Scientist: The target is a single-stranded DNA-binding protein from Lachnospiraceae: MKLYVFVKGISEAGEADQNRIDLIGYICKQPLYRETPLGKEITDILIAVNRKHRKSDYLPAICWYSNARLAAGLPVGTKVRAMGMIQSRIYVKGDSERTAYEVSIREMEVIE

The starting minibinder is: EEDESYYNFIFNIKKIKKAKELSGGIIEYDAVFQNIDLIVRAPEKFSSKKKSLSITSSSKDSDAPALKIED

The predicted pose of the binder on its target:
């Protein structure tokens, strides 16, 4: 996988290291609840965000613990507000390791 | 529409490895953020004398996805 970023602004970095994404979007794929080998509760979701000209961006995201339990029951089409950070993780496909990019959800709530 | 979906993001990049020009005046950079390799596309060259940069983007009023994850 490759991560592309289309920039609207570039400035000098402040003192704080920053990694933050804020969103409102729609669950567009059935959430997948699972537990990791270490016992962490997670739910994989796919969030659709609409743009002009009938285009959509799709953001893979992971919800943790209480957010995982909340997301696990959400039907496709549910509108959510969330905040989190971009992360990468290694996963195995066939015999090779791959890198995935996703939003690690810190806060999430259902809206409307 | 009061109910439009959107996303905004901000992160600091540590290093720009190389750049190339794309059509339409877009400059593409290979960059690194917290051990994450990414491709940064900007509408024109930005004047920067430092390697530590804050990148912001938004899905609003954008002809291109602010974030694109490509397999």
């Amino acid at each position: 996988m490759k991560l592309y970023v289309f920039v609207k602004g570039i400035s000098e970095a402040g003192e704080a290291d920053q990694n933050r994404i804020d969103l409102i979007g729609y669950i567009c794929k059935q959430p997948l609840y699972r537990e990791t080998p270490l016992g962490k509760e997670i739910t994989d979701i796919l969030i659709a965000v609409n743009r002009k000209h009938r285009k959509s961006d799709y953001l893979p995201a992971i919800c943790w613990y209480s957010n995982a339990r909340l997301a696990a029951g959400l039907p496709v089409g549910t509108k959510v507000r969330a905040m989190g950070m971009i992360q990468s993780r290694i996963y195995v496909k066939g015999d090779s390791e791959r890198t995935a990019y996703e939003v690690s959800i810190r806060e999430m709530e259902v809206i409307e | 529409e009061e109910d439009e979906s959107y996303y905004n993001f901000i992160f600091n990049i540590k290093k720009i490895k190389k750049a190339k020009e794309l059509s339409g005046g877009i400059i593409e950079y290979d960059a690194v953020f917290q051990n994450i390799d990414l491709i940064v596309r900007a509408p024109e060259k930005f004047s920067s004398k430092k390697k530590s940069l804050s990148i912001t983007s938004s899905s609003k009023d954008s002809d291109a996805p602010a974030l694109k994850i490509e397999d």

Colleague: All structures and effects on binding here are computed, presumably reasonable guesses rather than measurements.

Scientist: What does mutating the binder's leucine 67 to isoleucine do?

Colleague: It scores above the start and becomes the baseline. This strand residue trades the target's Val5 for Leu3 and Leu59, so branching nearer the backbone may fit that hydrophobic patch better.

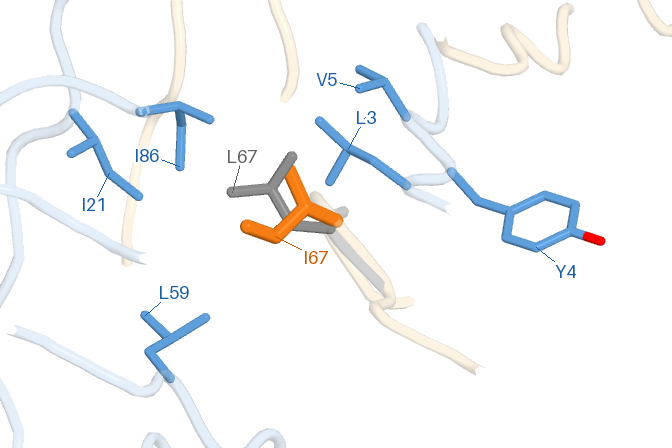
Leucine 67 (gray) to isoleucine (orange), with target residues including Leu3, Val5 and Leu59 in blue. Here and below, any dashes link polar atoms that lie close in one sampled model; a bond that most other predictions lack is treated as absent in the text.

Scientist: And tyrosine 6 to lysine, isoleucine 39 to methionine and aspartate 61 to glutamate?

Colleague: That candidate scores far below the baseline. Binder position 6 loses its packing and backbone pairing with target Ile24, possibly loosening that strand. Met39 retains its own strand pairing but leaves target Lys2, while loop position 61 loses only faint contacts.

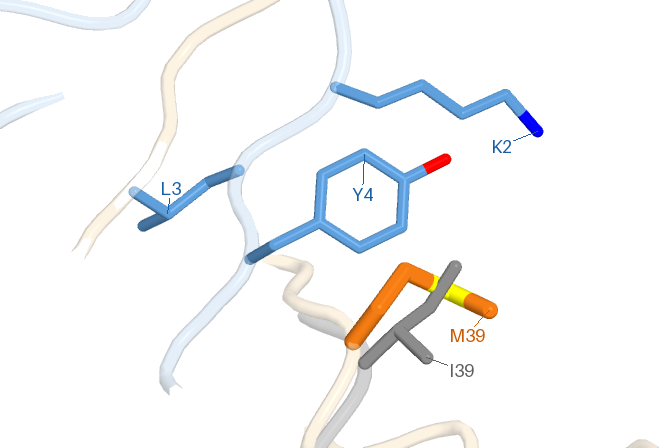
Isoleucine 39 to methionine, beside target Lys2, Leu3 and Tyr4.

Scientist: What about serine 54 to leucine?

Colleague: It scores level with the baseline and isn't kept. The strand still pairs with target Ser11, and a hydrogen bond to target Gln18 becomes packing, apparently an even trade.

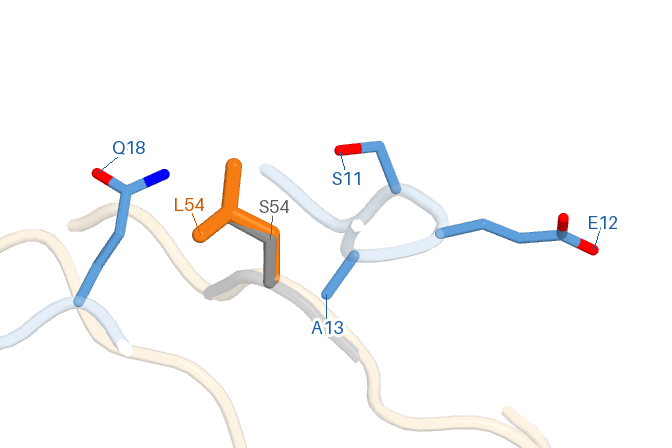
Serine 54 to leucine, near target Ser11, Ala13 and Gln18.

Scientist: Proline 43 to methionine, threonine 56 to histidine and alanine 66 to tryptophan?

Colleague: Together they score far below the baseline, with no reliable placement on the target. In the baseline, Thr56 pairs with the backbone of target Lys8 and Gly9, and loop residues 66 and 43 meet target Phe6 and Val7. Larger side chains may crowd this stretch.

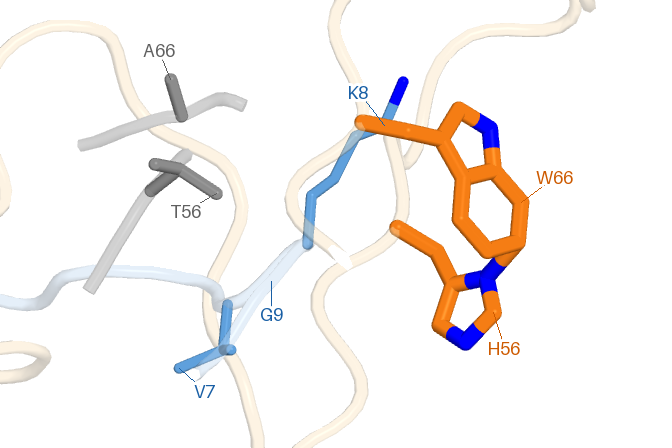
Threonine 56 to histidine and alanine 66 to tryptophan, overlaid on the earlier pose by target Val7, Lys8 and Gly9.

Scientist: How about tyrosine 7 to asparagine, glutamate 28 to glutamine, alanine 42 to asparagine and leucine 53 to alanine?

Colleague: This scores far below the baseline too, and its pose is uncertain. All are strand positions. The binder's Tyr7 normally covers target Leu23, Val49 and Leu59 and hydrogen-bonds to Asp57, while positions 42 and 53 rest against target Val7 and Ile10. Lost hydrophobic cover is a plausible cause.

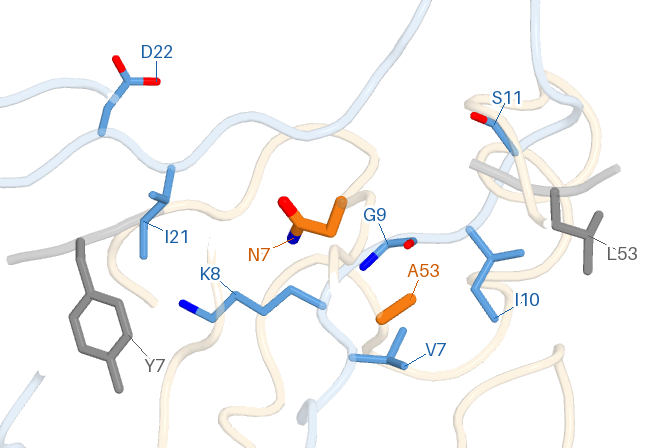
Tyrosine 7 to asparagine and leucine 53 to alanine, overlaid on the earlier pose near target Val7, Ile10 and Ile21.

Scientist: Alanine 64 to leucine?

Colleague: It scores about even, so the baseline stays. The longer loop side chain only grazes target Phe6 and Arg51.

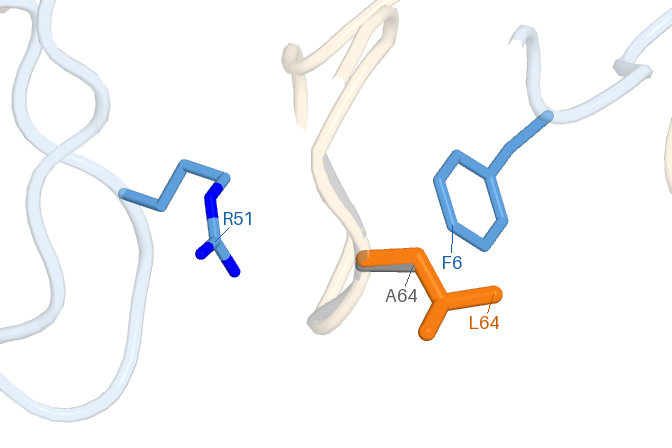
Alanine 64 to leucine, beside target Phe6 and Arg51.

Scientist: What happens with serine 57 to glutamate?

Colleague: The candidate scores far below the baseline. This strand position gains contact with target Val7 and Lys8, but elsewhere the binder loses hydrogen bonds to target Gln18 and a salt bridge to Glu12. A long, charged side chain may be hard to accommodate here.

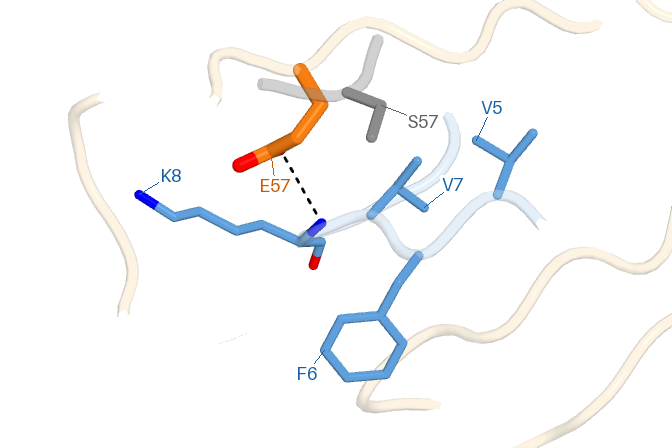
Serine 57 to glutamate, along target Val5 through Lys8.

Scientist: And asparagine 12 to serine?

Colleague: That scores below the baseline. Strand pairing with target Gln18 survives, but packing against it and a hydrogen bond to its side chain go. Serine's new contacts, with that residue's backbone and target Asp17, apparently don't compensate.

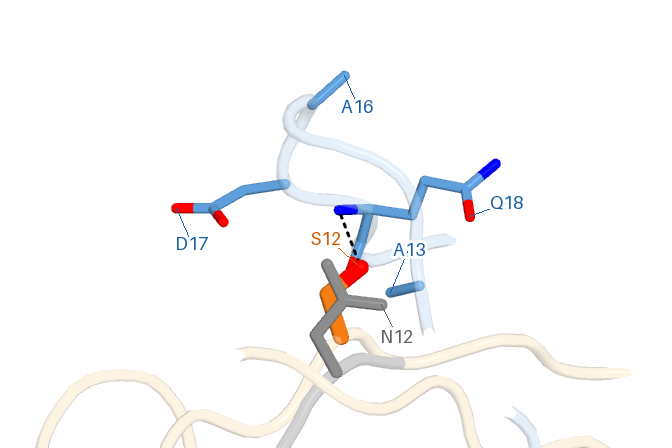
Asparagine 12 to serine, near target Asp17 and Gln18.

Scientist: Serine 5 to leucine?

Colleague: It also scores below the baseline. This loop serine nestles against target Tyr26 and Val49 and hydrogen-bonds to the Asn50 backbone. Leucine lacks the hydroxyl and merely brushes Val49, suggesting that small and polar suits the site.

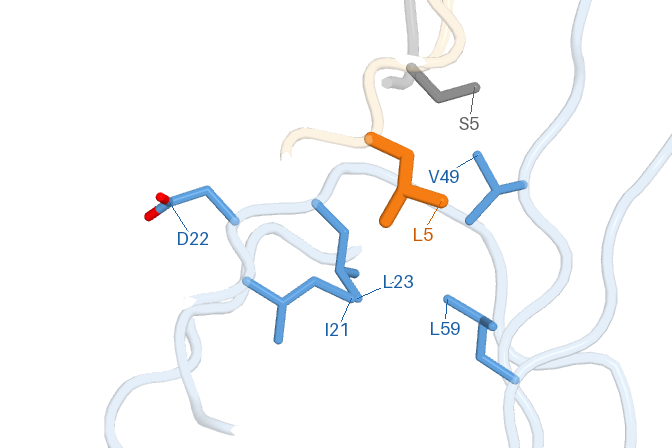
Serine 5 to leucine, with the old binder overlaid on the new pose near target Leu23, Val49 and Leu59.

Scientist: What of glutamate 21 to proline, phenylalanine 33 to methionine and serine 54 to leucine?

Colleague: The combination scores above the baseline and replaces it. Among these strand residues, Pro21 has no lasting target contact, Met33 still meets target Asn19, and Leu54 lies against target Ala13 and Gln18. The binder's Phe11 gains target Asn19, Ile21 and Ile86 as its Tyr7 and Phe9 lose some packing. That rearrangement may help, but no single mutation can be credited.

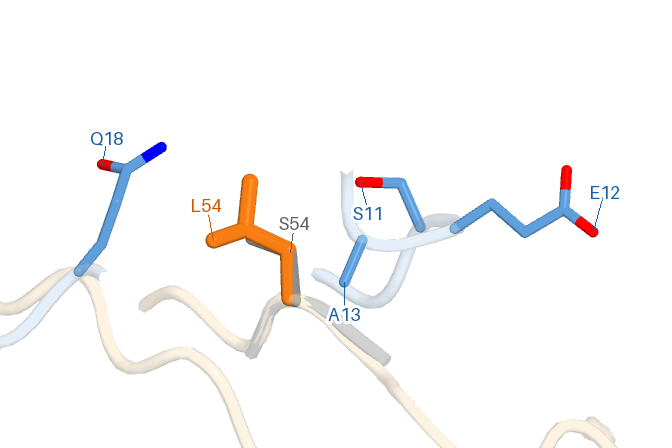
Serine 54 to leucine, beside target Ser11, Ala13 and Gln18.

Scientist: Then isoleucine 16 to proline, methionine 33 to phenylalanine, leucine 53 to tyrosine and alanine 64 to leucine?

Colleague: These score above the baseline and all carry forward. The restored Phe33 spans target Gln18, Asn19 and Ile86, Tyr53 keeps contact with target Ile10, and Leu64 now settles against target Phe6. Pro16, in a loop, stays off the interface. Broader packing could explain the gain, though Leu64 alone is neutral in the earlier candidate.

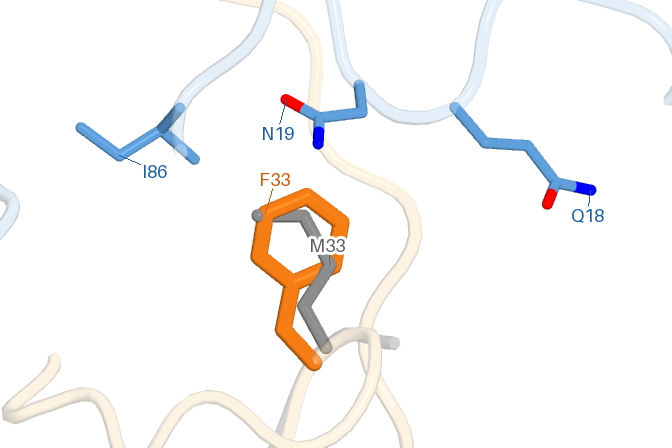
Methionine 33 to phenylalanine, by target Gln18, Asn19 and Ile86.

Scientist: Serine 47 to asparagine, serine 48 to isoleucine and isoleucine 55 to leucine?

Colleague: They score below the baseline. Loop positions 47 and 48 make little or no contact, while strand residue Leu55 keeps target Val7 and adds Ile10. The binder's Phe11 loses target Ile21 and Ile86, which may matter more.

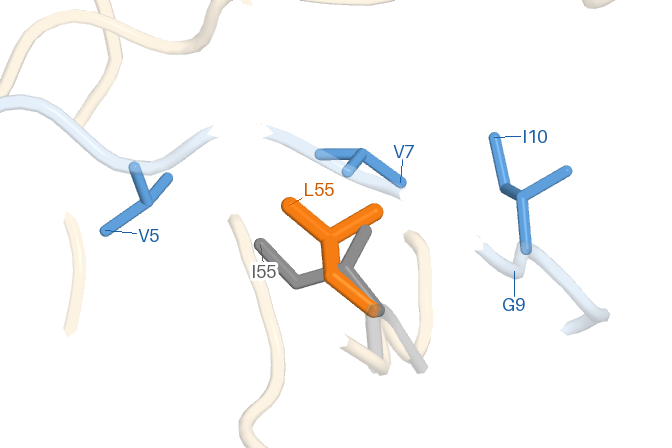
Isoleucine 55 to leucine, near target Val5, Val7 and Ile10.

Scientist: And isoleucine 55 to leucine alone?

Colleague: Again it scores below the baseline, despite reaching target Ile10. Local contacts don't explain that, though contacts elsewhere with target Phe6, Asn50 and Lys79 disappear. Isoleucine's stronger preference for strands may contribute.

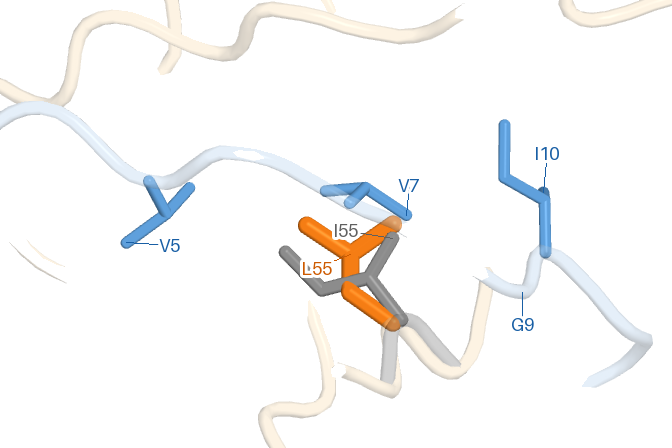
Isoleucine 55 to leucine, beside target Val7, Gly9 and Ile10.

Scientist: How about isoleucine 10 to serine, lysine 50 to aspartate, serine 57 to alanine and leucine 64 to threonine?

Colleague: The candidate scores on a par with the baseline and isn't adopted. Binder Ser10 keeps backbone pairing with target Arg20, and Thr64 still meets target Phe6. Loop position 50 loses its salt bridge to target Glu12, and position 57 its hydrogen bond to target Phe6, so both bonds seem dispensable in this combination.

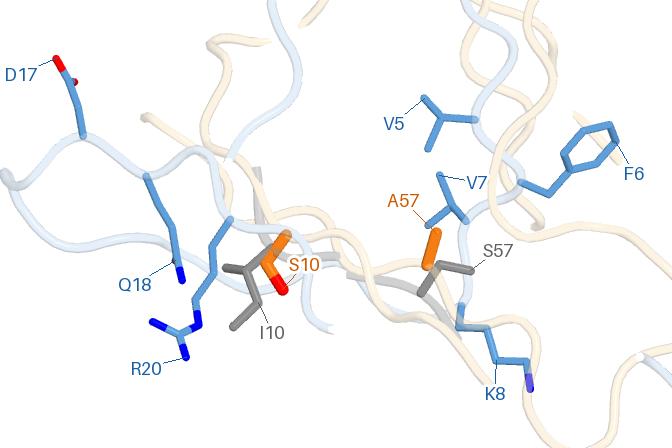
Isoleucine 10 to serine and serine 57 to alanine, near target Phe6, Val7 and Arg20.

Scientist: Glutamate 2 to isoleucine, phenylalanine 9 to proline, phenylalanine 11 to leucine and glutamate 70 to proline?

Colleague: That set scores far below the baseline and can't be placed with confidence. Both phenylalanines normally cover target Val5, and binder Glu70 pairs with the backbone of target Lys2. Proline has no amide hydrogen to donate, so it probably disrupts these strands.

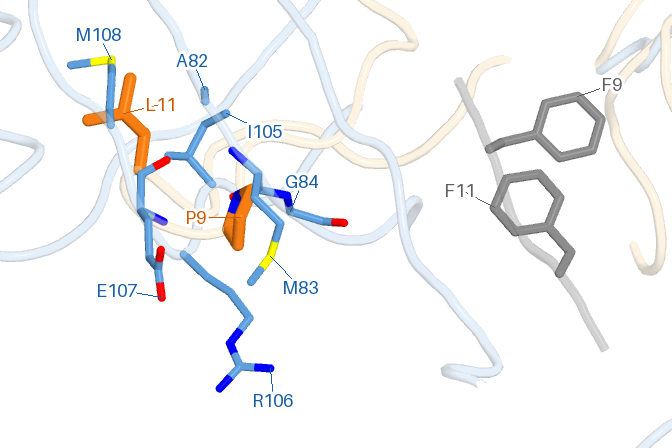
Phenylalanine 11 to leucine and phenylalanine 9 to proline, overlaid on the earlier pose, with target Met83, Ile105 and Arg106.

Scientist: Phenylalanine 11 to histidine, lysine 50 to arginine and isoleucine 55 to leucine?

Colleague: This scores far below the baseline, again without a dependable pose. Leu55 is already unfavorable alone. Polar histidine may add to the cost, since binder Phe11 sits among the target's hydrophobic Val5, Ile21 and Ile86, but Arg50's share is unknown.

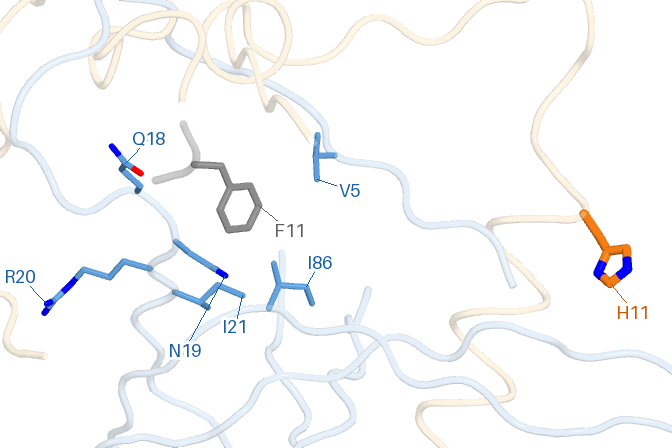
Phenylalanine 11 to histidine, overlaid on the earlier pose by target Val5, Ile21 and Ile86.

Scientist: What does valine 32 to glutamate do?

Colleague: It scores much the same, leaving the baseline in place. Neither side chain at this strand position consistently reaches the target.

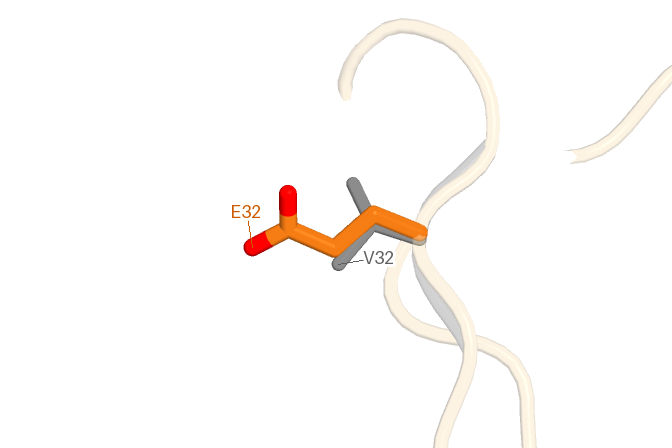
Valine 32 to glutamate, with no target residue close enough to show.

Scientist: Glutamate 2 to serine, serine 5 to valine and serine 59 to alanine?

Colleague: These loop mutations score far below the baseline. Position 2 stays off the target, while Ala59 only skims target Arg51. Val5, like leucine there, loses close packing and the hydrogen bond to target Asn50, a likely contributor.

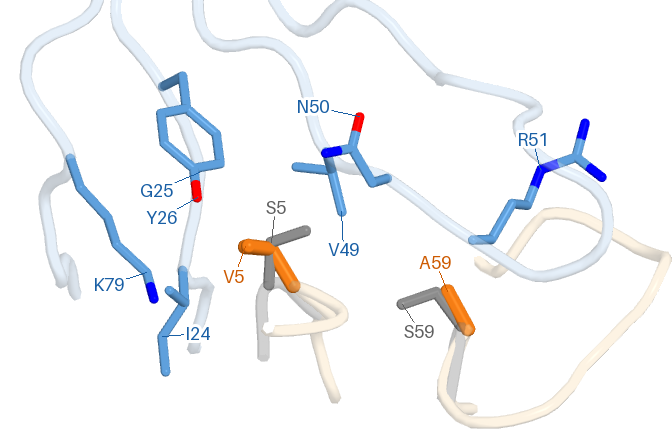
Serine 5 to valine and serine 59 to alanine, near target Tyr26, Asn50 and Arg51.

Scientist: And serine 48 to isoleucine alone?

Colleague: It scores below the baseline. The loop gains contact with target Ile10, but the binder's Phe11 loses target Ile21 and its Phe33 loses target Ile86. The new contact may come at the expense of the wider fit.

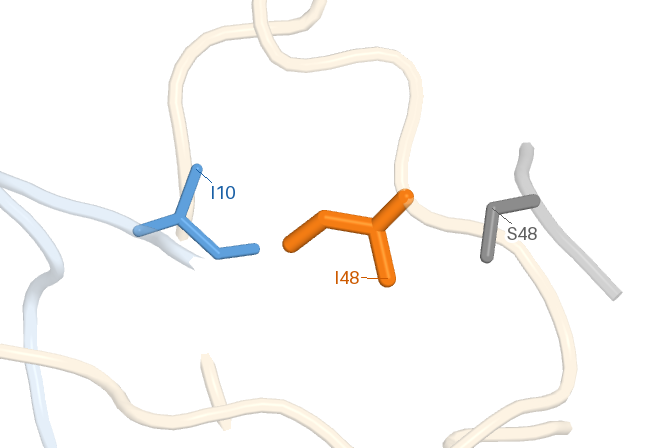
Serine 48 to isoleucine, with the old binder overlaid on the new pose by target Ile10.

Scientist: Which design is best overall?

Colleague: The one carrying Pro16, Pro21, Tyr53, Leu54, Leu64 and Ile67. It scores far above the start, with a confidently predicted interface: EEDESYYNFIFNIKKPKKAKPLSGGIIEYDAVFQNIDLIVRAPEKFSSKKKSYLITSSSKDSDLPAIKIED

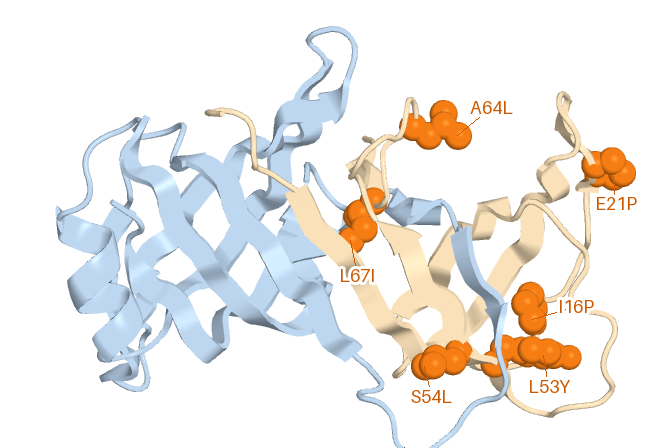
The final complex, with the target pale blue, the binder pale orange and side chains that differ from the start as orange spheres.

Scientist: So what does this target want from a binder?

Colleague: The predictions favor extensive backbone pairing: binder residues 6 to 12 run along target Gln18 to Ile24, while 39 to 41, 54 to 56 and 66 to 70 pair within target Lys2 to Ser11.

Around that framework they favor hydrophobic side chains: the binder's aromatic Tyr7 against target Leu23 and Leu59, Phe11 and Phe33 around target Ile86, Ile55 on target Val7, and Ile67 by target Leu59. Isoleucine scores above leucine at both 55 and 67. Among polar residues, they favor serine at 5, bonding to target Asn50, and asparagine at 12, beside target Gln18, with position 57 kept small.

They disfavor glutamate at 57, hydrophobic replacements at 5 and isoleucine at 48. Judging only from combined mutations, they also disfavor prolines in the pairing strands and polar replacements for the aromatics at 6, 7 and 11.